Designing a nanobody against TusB

The surface covered by this nanobody combined a largely hydrophobic helix face, neighbouring strands and loops, and several charged side chains. It belonged to TusB, a sulfurtransferase complex subunit from Sessilibacter corallicola.

Target sequence: MILHIVSTSPFNSSHLVDCLNVITESDALLLIGDGVYGLTNAHLANIEDKSIKEVFAIKDDCLARALDTTPTPRVLSIDFHQMVEIVERYPLCQSWF

Starting nanobody: QVQLQESGGGLVQAGGSLRLSCAKSGRTYSVYSMGWFRQAPGKEREFVAAINQITGATNYADSVKGRFTILRDKGMNTAYLQMNSLEPEDTAVYYCAAFLRNDDTRGFEIFWGQGTQVTVSS

Folding the sequences together gives this model.
């Protein structure tokens, strides 16, 4: 069980695509910073096409970029408290940037 | 090496105030967000407050809203928790947590402080 953290825009990098190529159904995805642009229509389908245990996005980062915090029921937007609990649930963490 | 150092705890009478600080030291990491948790003996750890060091957005537990204020320093390495109108139920060890980005690898990690005791006497 790995928590994958993507912090770069899919418009400017391949990091989300690279992450999705190795992510498994027992893993989670956390979008932070510019990584929340993965929730835009052009990129959200790539996330929805994968069997991912949980998908998270940092609420403050979405709001700062005028993005929908709940573009699909599959994505949970989270605050700092929730983020700490999530990081503690996953024994391994992989950052993509 | 990264360390989070809490300070400002102590003994205070009910109705009093304390100000906690959490300072990140070390050069390799940048602060993304900082927050406070607390744990009383025999109880589960409880979220208190957090601040995004980049945006300044704040978040509070319902039990402390209106009494506690979280603030950040200009240097972005320090957060403060101003605790007013303290009650005996606020007695706990207060832990700082920080979500840090490694400046070299750009990866994110959570770091915890050692904790500082706050005791509110009736």
């Amino acid at each position: 069980m790995i928590l994958h953290i993507v912090s770069t825009s899919p418009f400017n990098s391949s990091h989300l695509v690279d992450c999705l190529n190795v992510i498994t159904e027992s893993d989670a995805l956390l979008l932070i910073g510019d990584g929340v642009y993965g929730l835009t229509n052009a990129h959200l389908a790539n996330i929805e096409d994968k069997s991912i245990k949980e998908v998270f996005a940092i609420k403050d980062d979405c709001l700062a970029r005028a993005l929908d915090t709940t573009p699909t029921p599959r994505v949970l937007s989270i605050d700092f408290h929730q983020m700490v609990e999530i990081v503690e649930r996953y024994p391994l963490c992989q950052s993509w940037f | 090496q990264v360390q989070l150092q809490e300070s400002g705890g102590g003994l205070v009478q009910a109705g009093g105030s304390l100000r906690l600080s959490c300072a990140k030291s070390g050069r390799t990491y940048s602060v993304y967000s900082m927050g406070w948790f607390r744990q009383a003996p025999g109880k589960e750890r409880e979220f208190v407050a957090a601040i995004n060091q980049i945006t300044g957005a704040t978040n509070y537990a319902d039990s402390v809203k209106g009494r506690f204020t979280i603030l950040r320093d200009k240097g972005m390495n320090t957060a403060y928790l101003q605790m007013n109108s303290l009650e005996p139920e606020d007695t706990a060890v207060y832990y700082c947590a920080a979500f840090l980005r490694n400046d070299d690898t750009r990866g994110f990690e959570i770091f915890w402080g050692q904790g500082t005791q706050v005791t509110v006497s009736s």

All structures and binding effects were model predictions, so experiments might tell a different story. Residues were numbered sequentially along each chain, without an antibody numbering scheme.

At the start, the binder's framework residues F37, F47 and W112 lay against the helix carrying target F80, H81 and V84, while its R45 formed a salt bridge with target E88. All three complementarity-determining regions (CDRs) also met the target. Each step was made on the current lead, the best design so far, and compared with it.

1. F to I at position 99 changed a CDR3 residue that rested on target I32 and M83. The substitution was predicted to be tolerated but was not kept. Isoleucine touched target F80 and M83, apparently exchanging one hydrophobic contact for a comparable one.

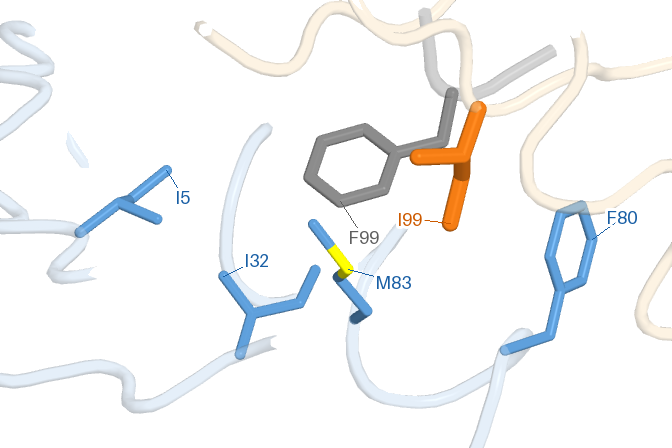
F to I at position 99, with the old side chain gray, the new one orange, and target I5, I32, F80 and M83 blue. In every panel, a dashed line is a polar contact in that particular model; the discussion ignores those that don't recur across predictions.

2. A to Y at position 50 enlarged a CDR2 residue lying against target F80. This was predicted to be severely damaging, and alanine stayed. The variant could not be placed reliably on the target, perhaps because there was no room for a ring.

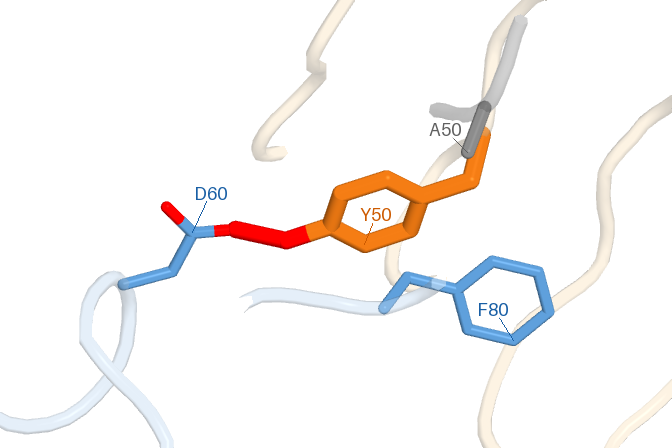
A to Y at position 50, with target D60 and F80.

3. This step combined Y to I at position 32, N to R at position 59 and R to E at position 106. The tyrosine had touched target I32 and hydrogen-bonded to target D61; the asparagine and arginine had met target D79 and F97, respectively. The combination came out far behind in the prediction and was dropped. No dependable complex emerged, and no single substitution could be blamed.

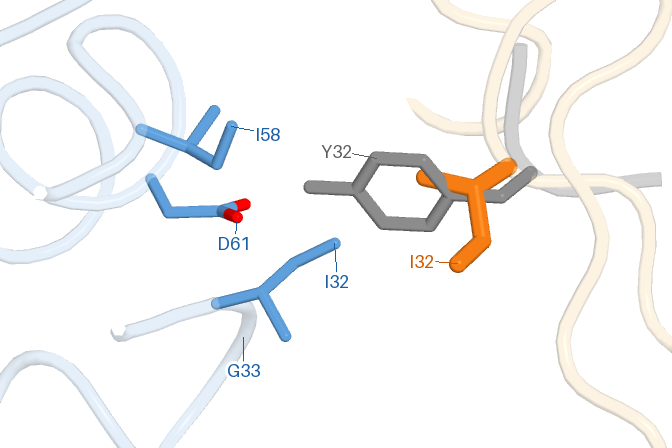
Y to I at position 32, overlaid on the earlier design's pose, with target I32, G33, I58 and D61.

4. G to I at position 35 added a side chain where CDR1 only grazed target F80. The variant was predicted to bind far worse and was discarded. Its placement was uncertain; a branched side chain may have crowded the interface or the nanobody itself.

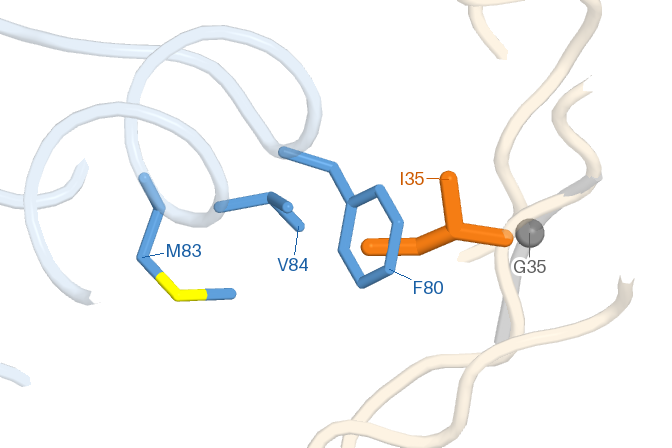
G to I at position 35, overlaid on the earlier design's pose, with target F80, M83 and V84.

5. I to E at position 54 altered a CDR2 residue with no consistent target contact. It was predicted to boost binding, and the variant became the current lead. Glutamate formed a salt bridge with target R65, which probably outweighed repulsion from nearby target D61. Binder N52 also gained a hydrogen bond to that aspartate, and binder T55 reached target A64.

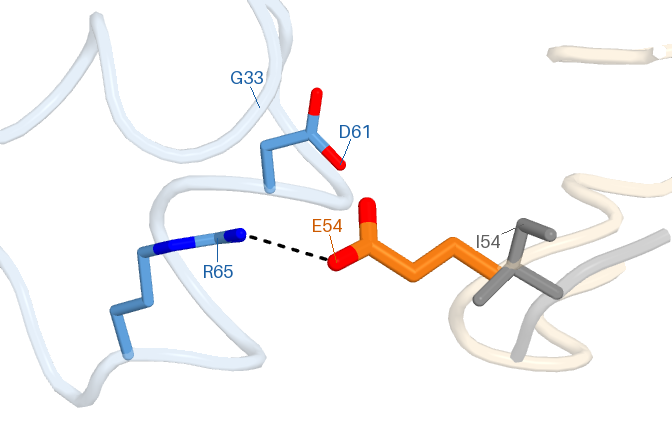
I to E at position 54, with target G33, D61 and R65.

6. F to Y at position 99 added a hydroxyl to the ring touching target I32, M83 and V87. This was predicted to diminish binding sharply, so phenylalanine remained. Tyrosine kept those neighbours, but the new contacts of binder N52 and T55 disappeared. Burying a polar group among nonpolar side chains was a plausible cost.

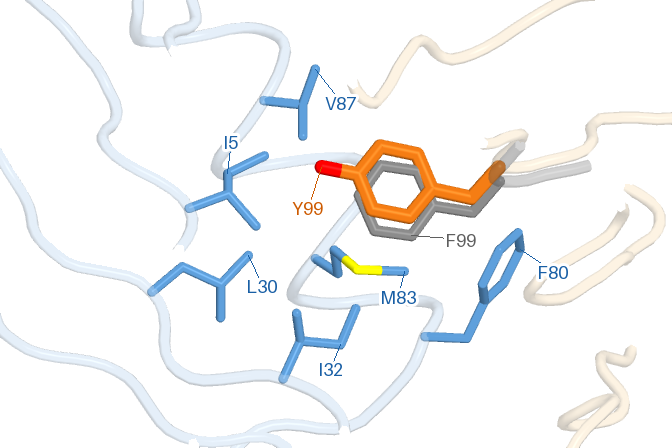
F to Y at position 99, with target I32, F80, M83 and V87.

7. S to A at position 33 removed a hydroxyl from a CDR1 residue against target F80. The variant came out level in the prediction and was set aside. Alanine met the same ring, suggesting that the hydroxyl was dispensable.

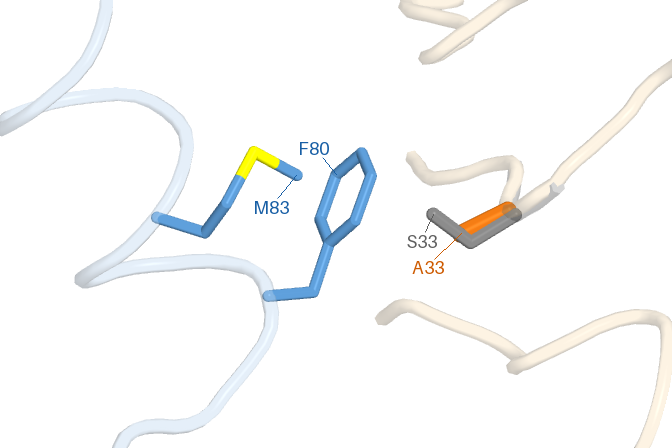
S to A at position 33, with target F80 and M83.

8. I to L at position 110 reshaped a CDR3 side chain resting on target V84 and V87. Predicted to be advantageous, it was carried forward. Leucine also reached target E88, while binder F99 exchanged target I32 for F80 and V84. The different branching may have improved the fit against the helix.

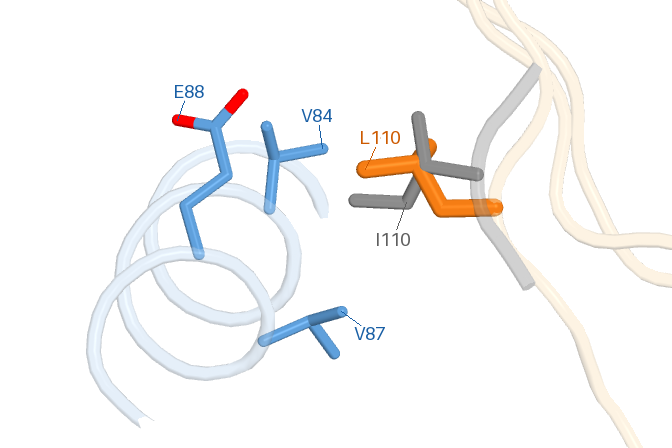
I to L at position 110, with target V84, V87 and E88.

9. S to A at position 33 returned, alongside R to F at position 101 and G to Q at position 107 in CDR3. The serine had touched target F80, the arginine had no stable partner, and the glycine had brushed target S95 and F97. The trio came out ahead in the prediction and was retained. Phenylalanine settled against target F97, alanine kept the serine's contact, and glutamine skimmed target C93 and S95. Aromatic packing may have helped, although only the alanine had been tried alone.

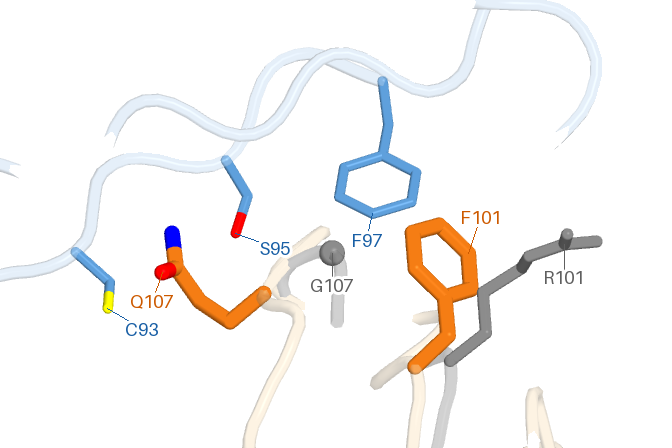
G to Q at position 107 and R to F at position 101, with target C93, S95 and F97.

10. N to L at position 52 replaced the CDR2 residue hydrogen-bonded to target D61. Predicted binding hardly changed, and the current lead stood. Leucine made only glancing contact with target I58, D60 and D61, so that hydrogen bond seemed inessential.

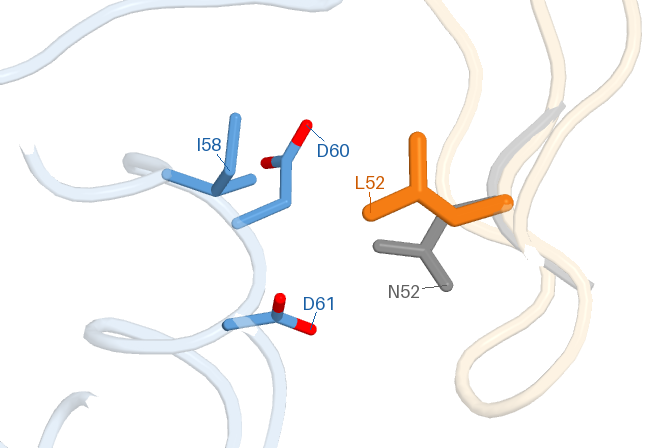
N to L at position 52, with target I58, D60 and D61.

11. M to W at position 34 enlarged a CDR1 residue in marginal contact with target F80. It was predicted to be tolerated but was not adopted. Tryptophan engaged the target just as little, possibly because this side chain faced away from it.

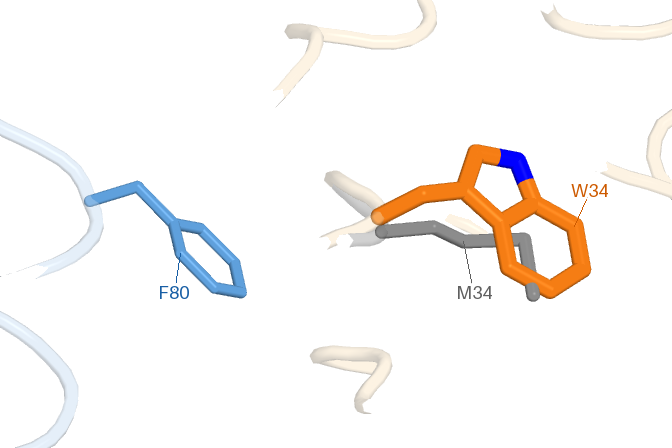
M to W at position 34, with target F80.

12. F to I at position 99 was repeated, now that the ring touched target F80, M83, V84 and V87. The prediction was about even, leaving the current lead unchanged. Isoleucine kept only target M83, but gains elsewhere, including binder Q107 on target S95 and binder F108 on target S7, may have compensated.

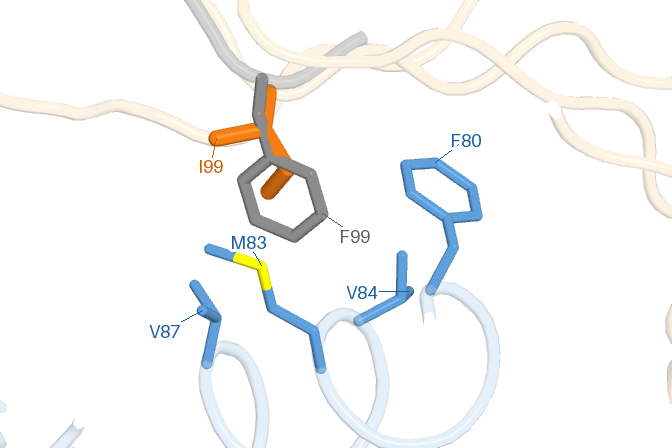
F to I at position 99, with target F80, M83, V84 and V87.

13. N to Y at position 52 came with F to M at position 99 and R to K at position 106. The asparagine had bonded to target D61, the phenylalanine had covered the helix around target M83, and the arginine had lain against target F97 and hydrogen-bonded to its backbone. This variant was predicted to bind better and became the current lead. Tyrosine met target I58 and D60 and hydrogen-bonded to the backbone of target F80; methionine touched target M83, and lysine target F97. The tyrosine's longer reach was one possible explanation, but its effect was not isolated.

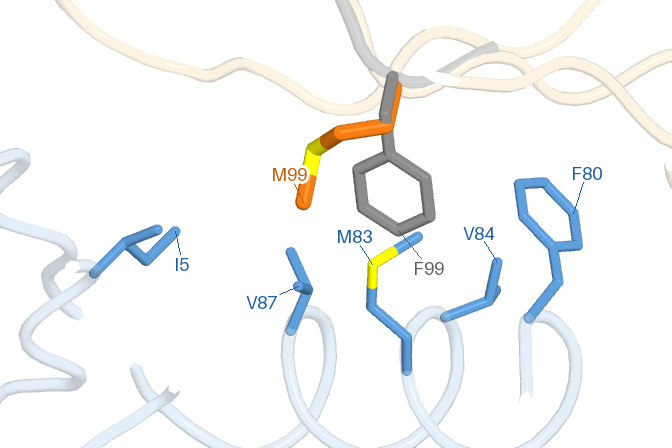
F to M at position 99, with target I5, F80, M83, V84 and V87.

14. Q to P at position 107 replaced a residue that now rested on target S95 and hydrogen-bonded to its backbone. The variant came out behind in the prediction, so glutamine stayed. Proline scarcely reached that serine, and binder F108 lost target S7. The missing bond and a more constrained loop probably contributed.

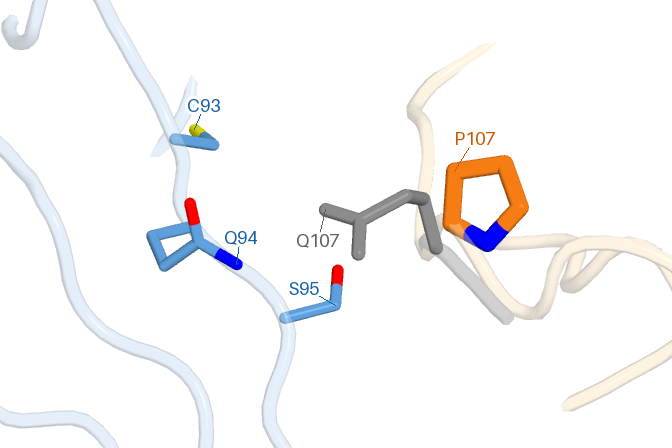
Q to P at position 107, with target C93, Q94 and S95.

15. Y to D at position 32 changed the CDR1 residue that contacted target I32, D61 and M83 and hydrogen-bonded to the aspartate. It was predicted to be highly damaging and was rejected. The new side chain lost that packing and put negative charge beside target D61. Unlike binder E54, it had no salt bridge to offset the likely repulsion.

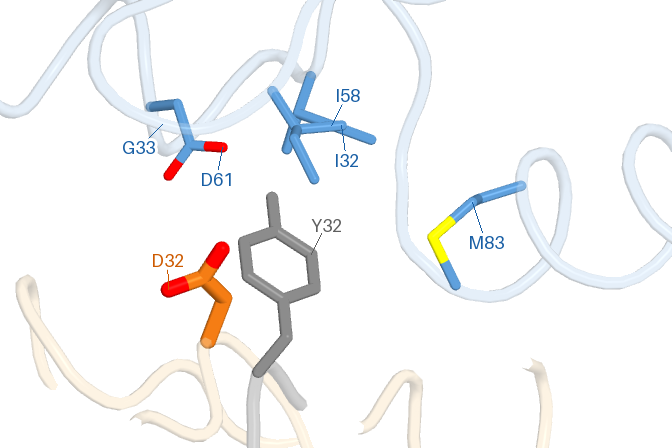
Y to D at position 32, with target I32, D61 and M83.

16. K to R at position 106 restored the original residue where lysine lay against target F97. The reversal was predicted to be neutral, and lysine was kept. Arginine only brushed target S95 and F97. The tie suggested that lysine had contributed little to the gain in step 13.

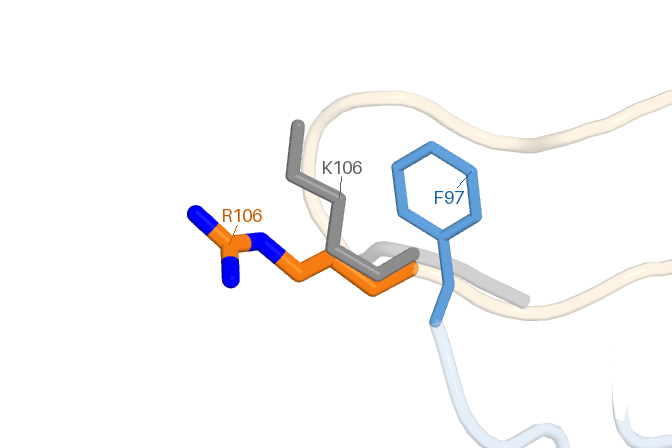
K to R at position 106, with target F97.

17. CDR3 received A to K at position 97, Q to L at position 107 and F to M at position 108. The alanine had touched target F80, the glutamine had bonded to target S95, and the phenylalanine had covered target I5, S7 and I32. Together they were predicted to diminish binding greatly, and none was kept. Lysine met target V84 and formed a salt bridge with target E88, while binder W112 lost that valine. Leucine lacked the glutamine's bond; methionine touched target I5, I32 and F97 and preserved a backbone hydrogen bond to target S95. Disturbed packing and the lost bond may have outweighed the salt bridge.

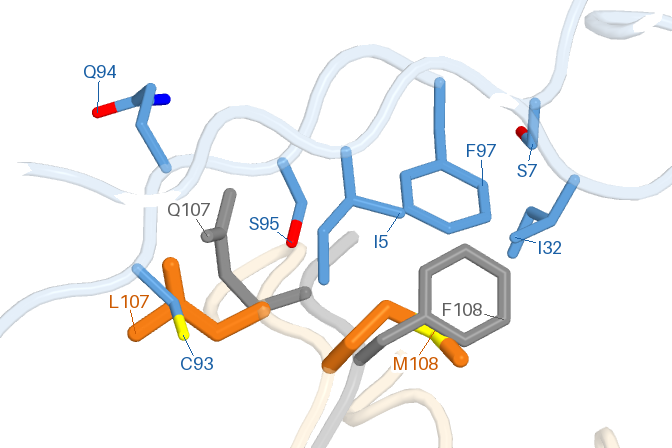
F to M at position 108 and Q to L at position 107, with target I5, S7, I32, S95 and F97.

18. Y to L at position 32 accompanied F to Y at position 101 and L to M at position 110. On the target, the old residues had respectively contacted I32, D61 and M83; F97; and V84, V87 and E88. The variant was predicted to bind much worse and was dropped. Leucine merely grazed target I32, tyrosine kept target F97, and methionine held only target V84. Binder Q107 and W112 also lost hydrogen bonds. A looser interface seemed responsible, though the individual effects could not be separated.

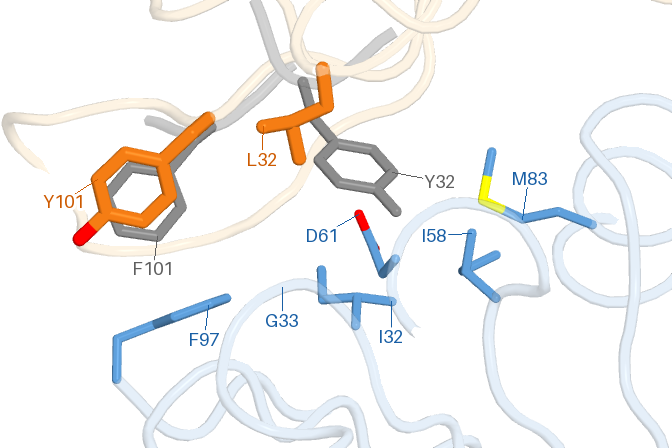
Y to L at position 32 and F to Y at position 101, with target I32, D61, M83 and F97.

The best design was that of step 13, predicted to bind far better than the start, with a confidently modelled interface. Its new residues were A33, Y52, E54, M99, F101, K106, Q107 and L110.

Final nanobody: QVQLQESGGGLVQAGGSLRLSCAKSGRTYSVYAMGWFRQAPGKEREFVAAIYQETGATNYADSVKGRFTILRDKGMNTAYLQMNSLEPEDTAVYYCAAMLFNDDTKQFELFWGQGTQVTVSS

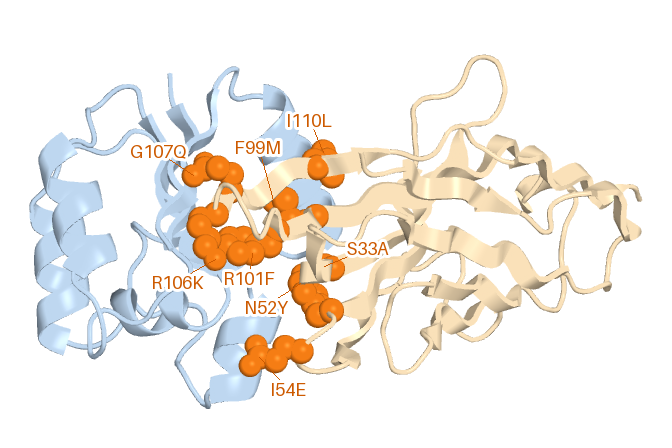
The final complex, with the target pale blue, the binder pale orange and side chains differing from the start as orange spheres.

The predictions favored largely hydrophobic cover for the target helix running from F80 to E88, supplied by binder F37, F47, L110 and W112, with a nonpolar residue at position 99 and small ones at 33, 35, 50 and 97. Around this patch, the favored binder placed Y32 against target I32 and D61, Y52 against target I58, F101 against target F97 and F108 against target I5. Its Q107 hydrogen-bonded to the backbone of target S95, while its E54 and R45 paired with target R65 and E88. Either lysine or arginine served at binder position 106. The predictions disfavored bulk at binder positions 35 and 50, tyrosine at 99, proline at 107 and aspartate at 32, where every variant lacking the tyrosine fell far behind.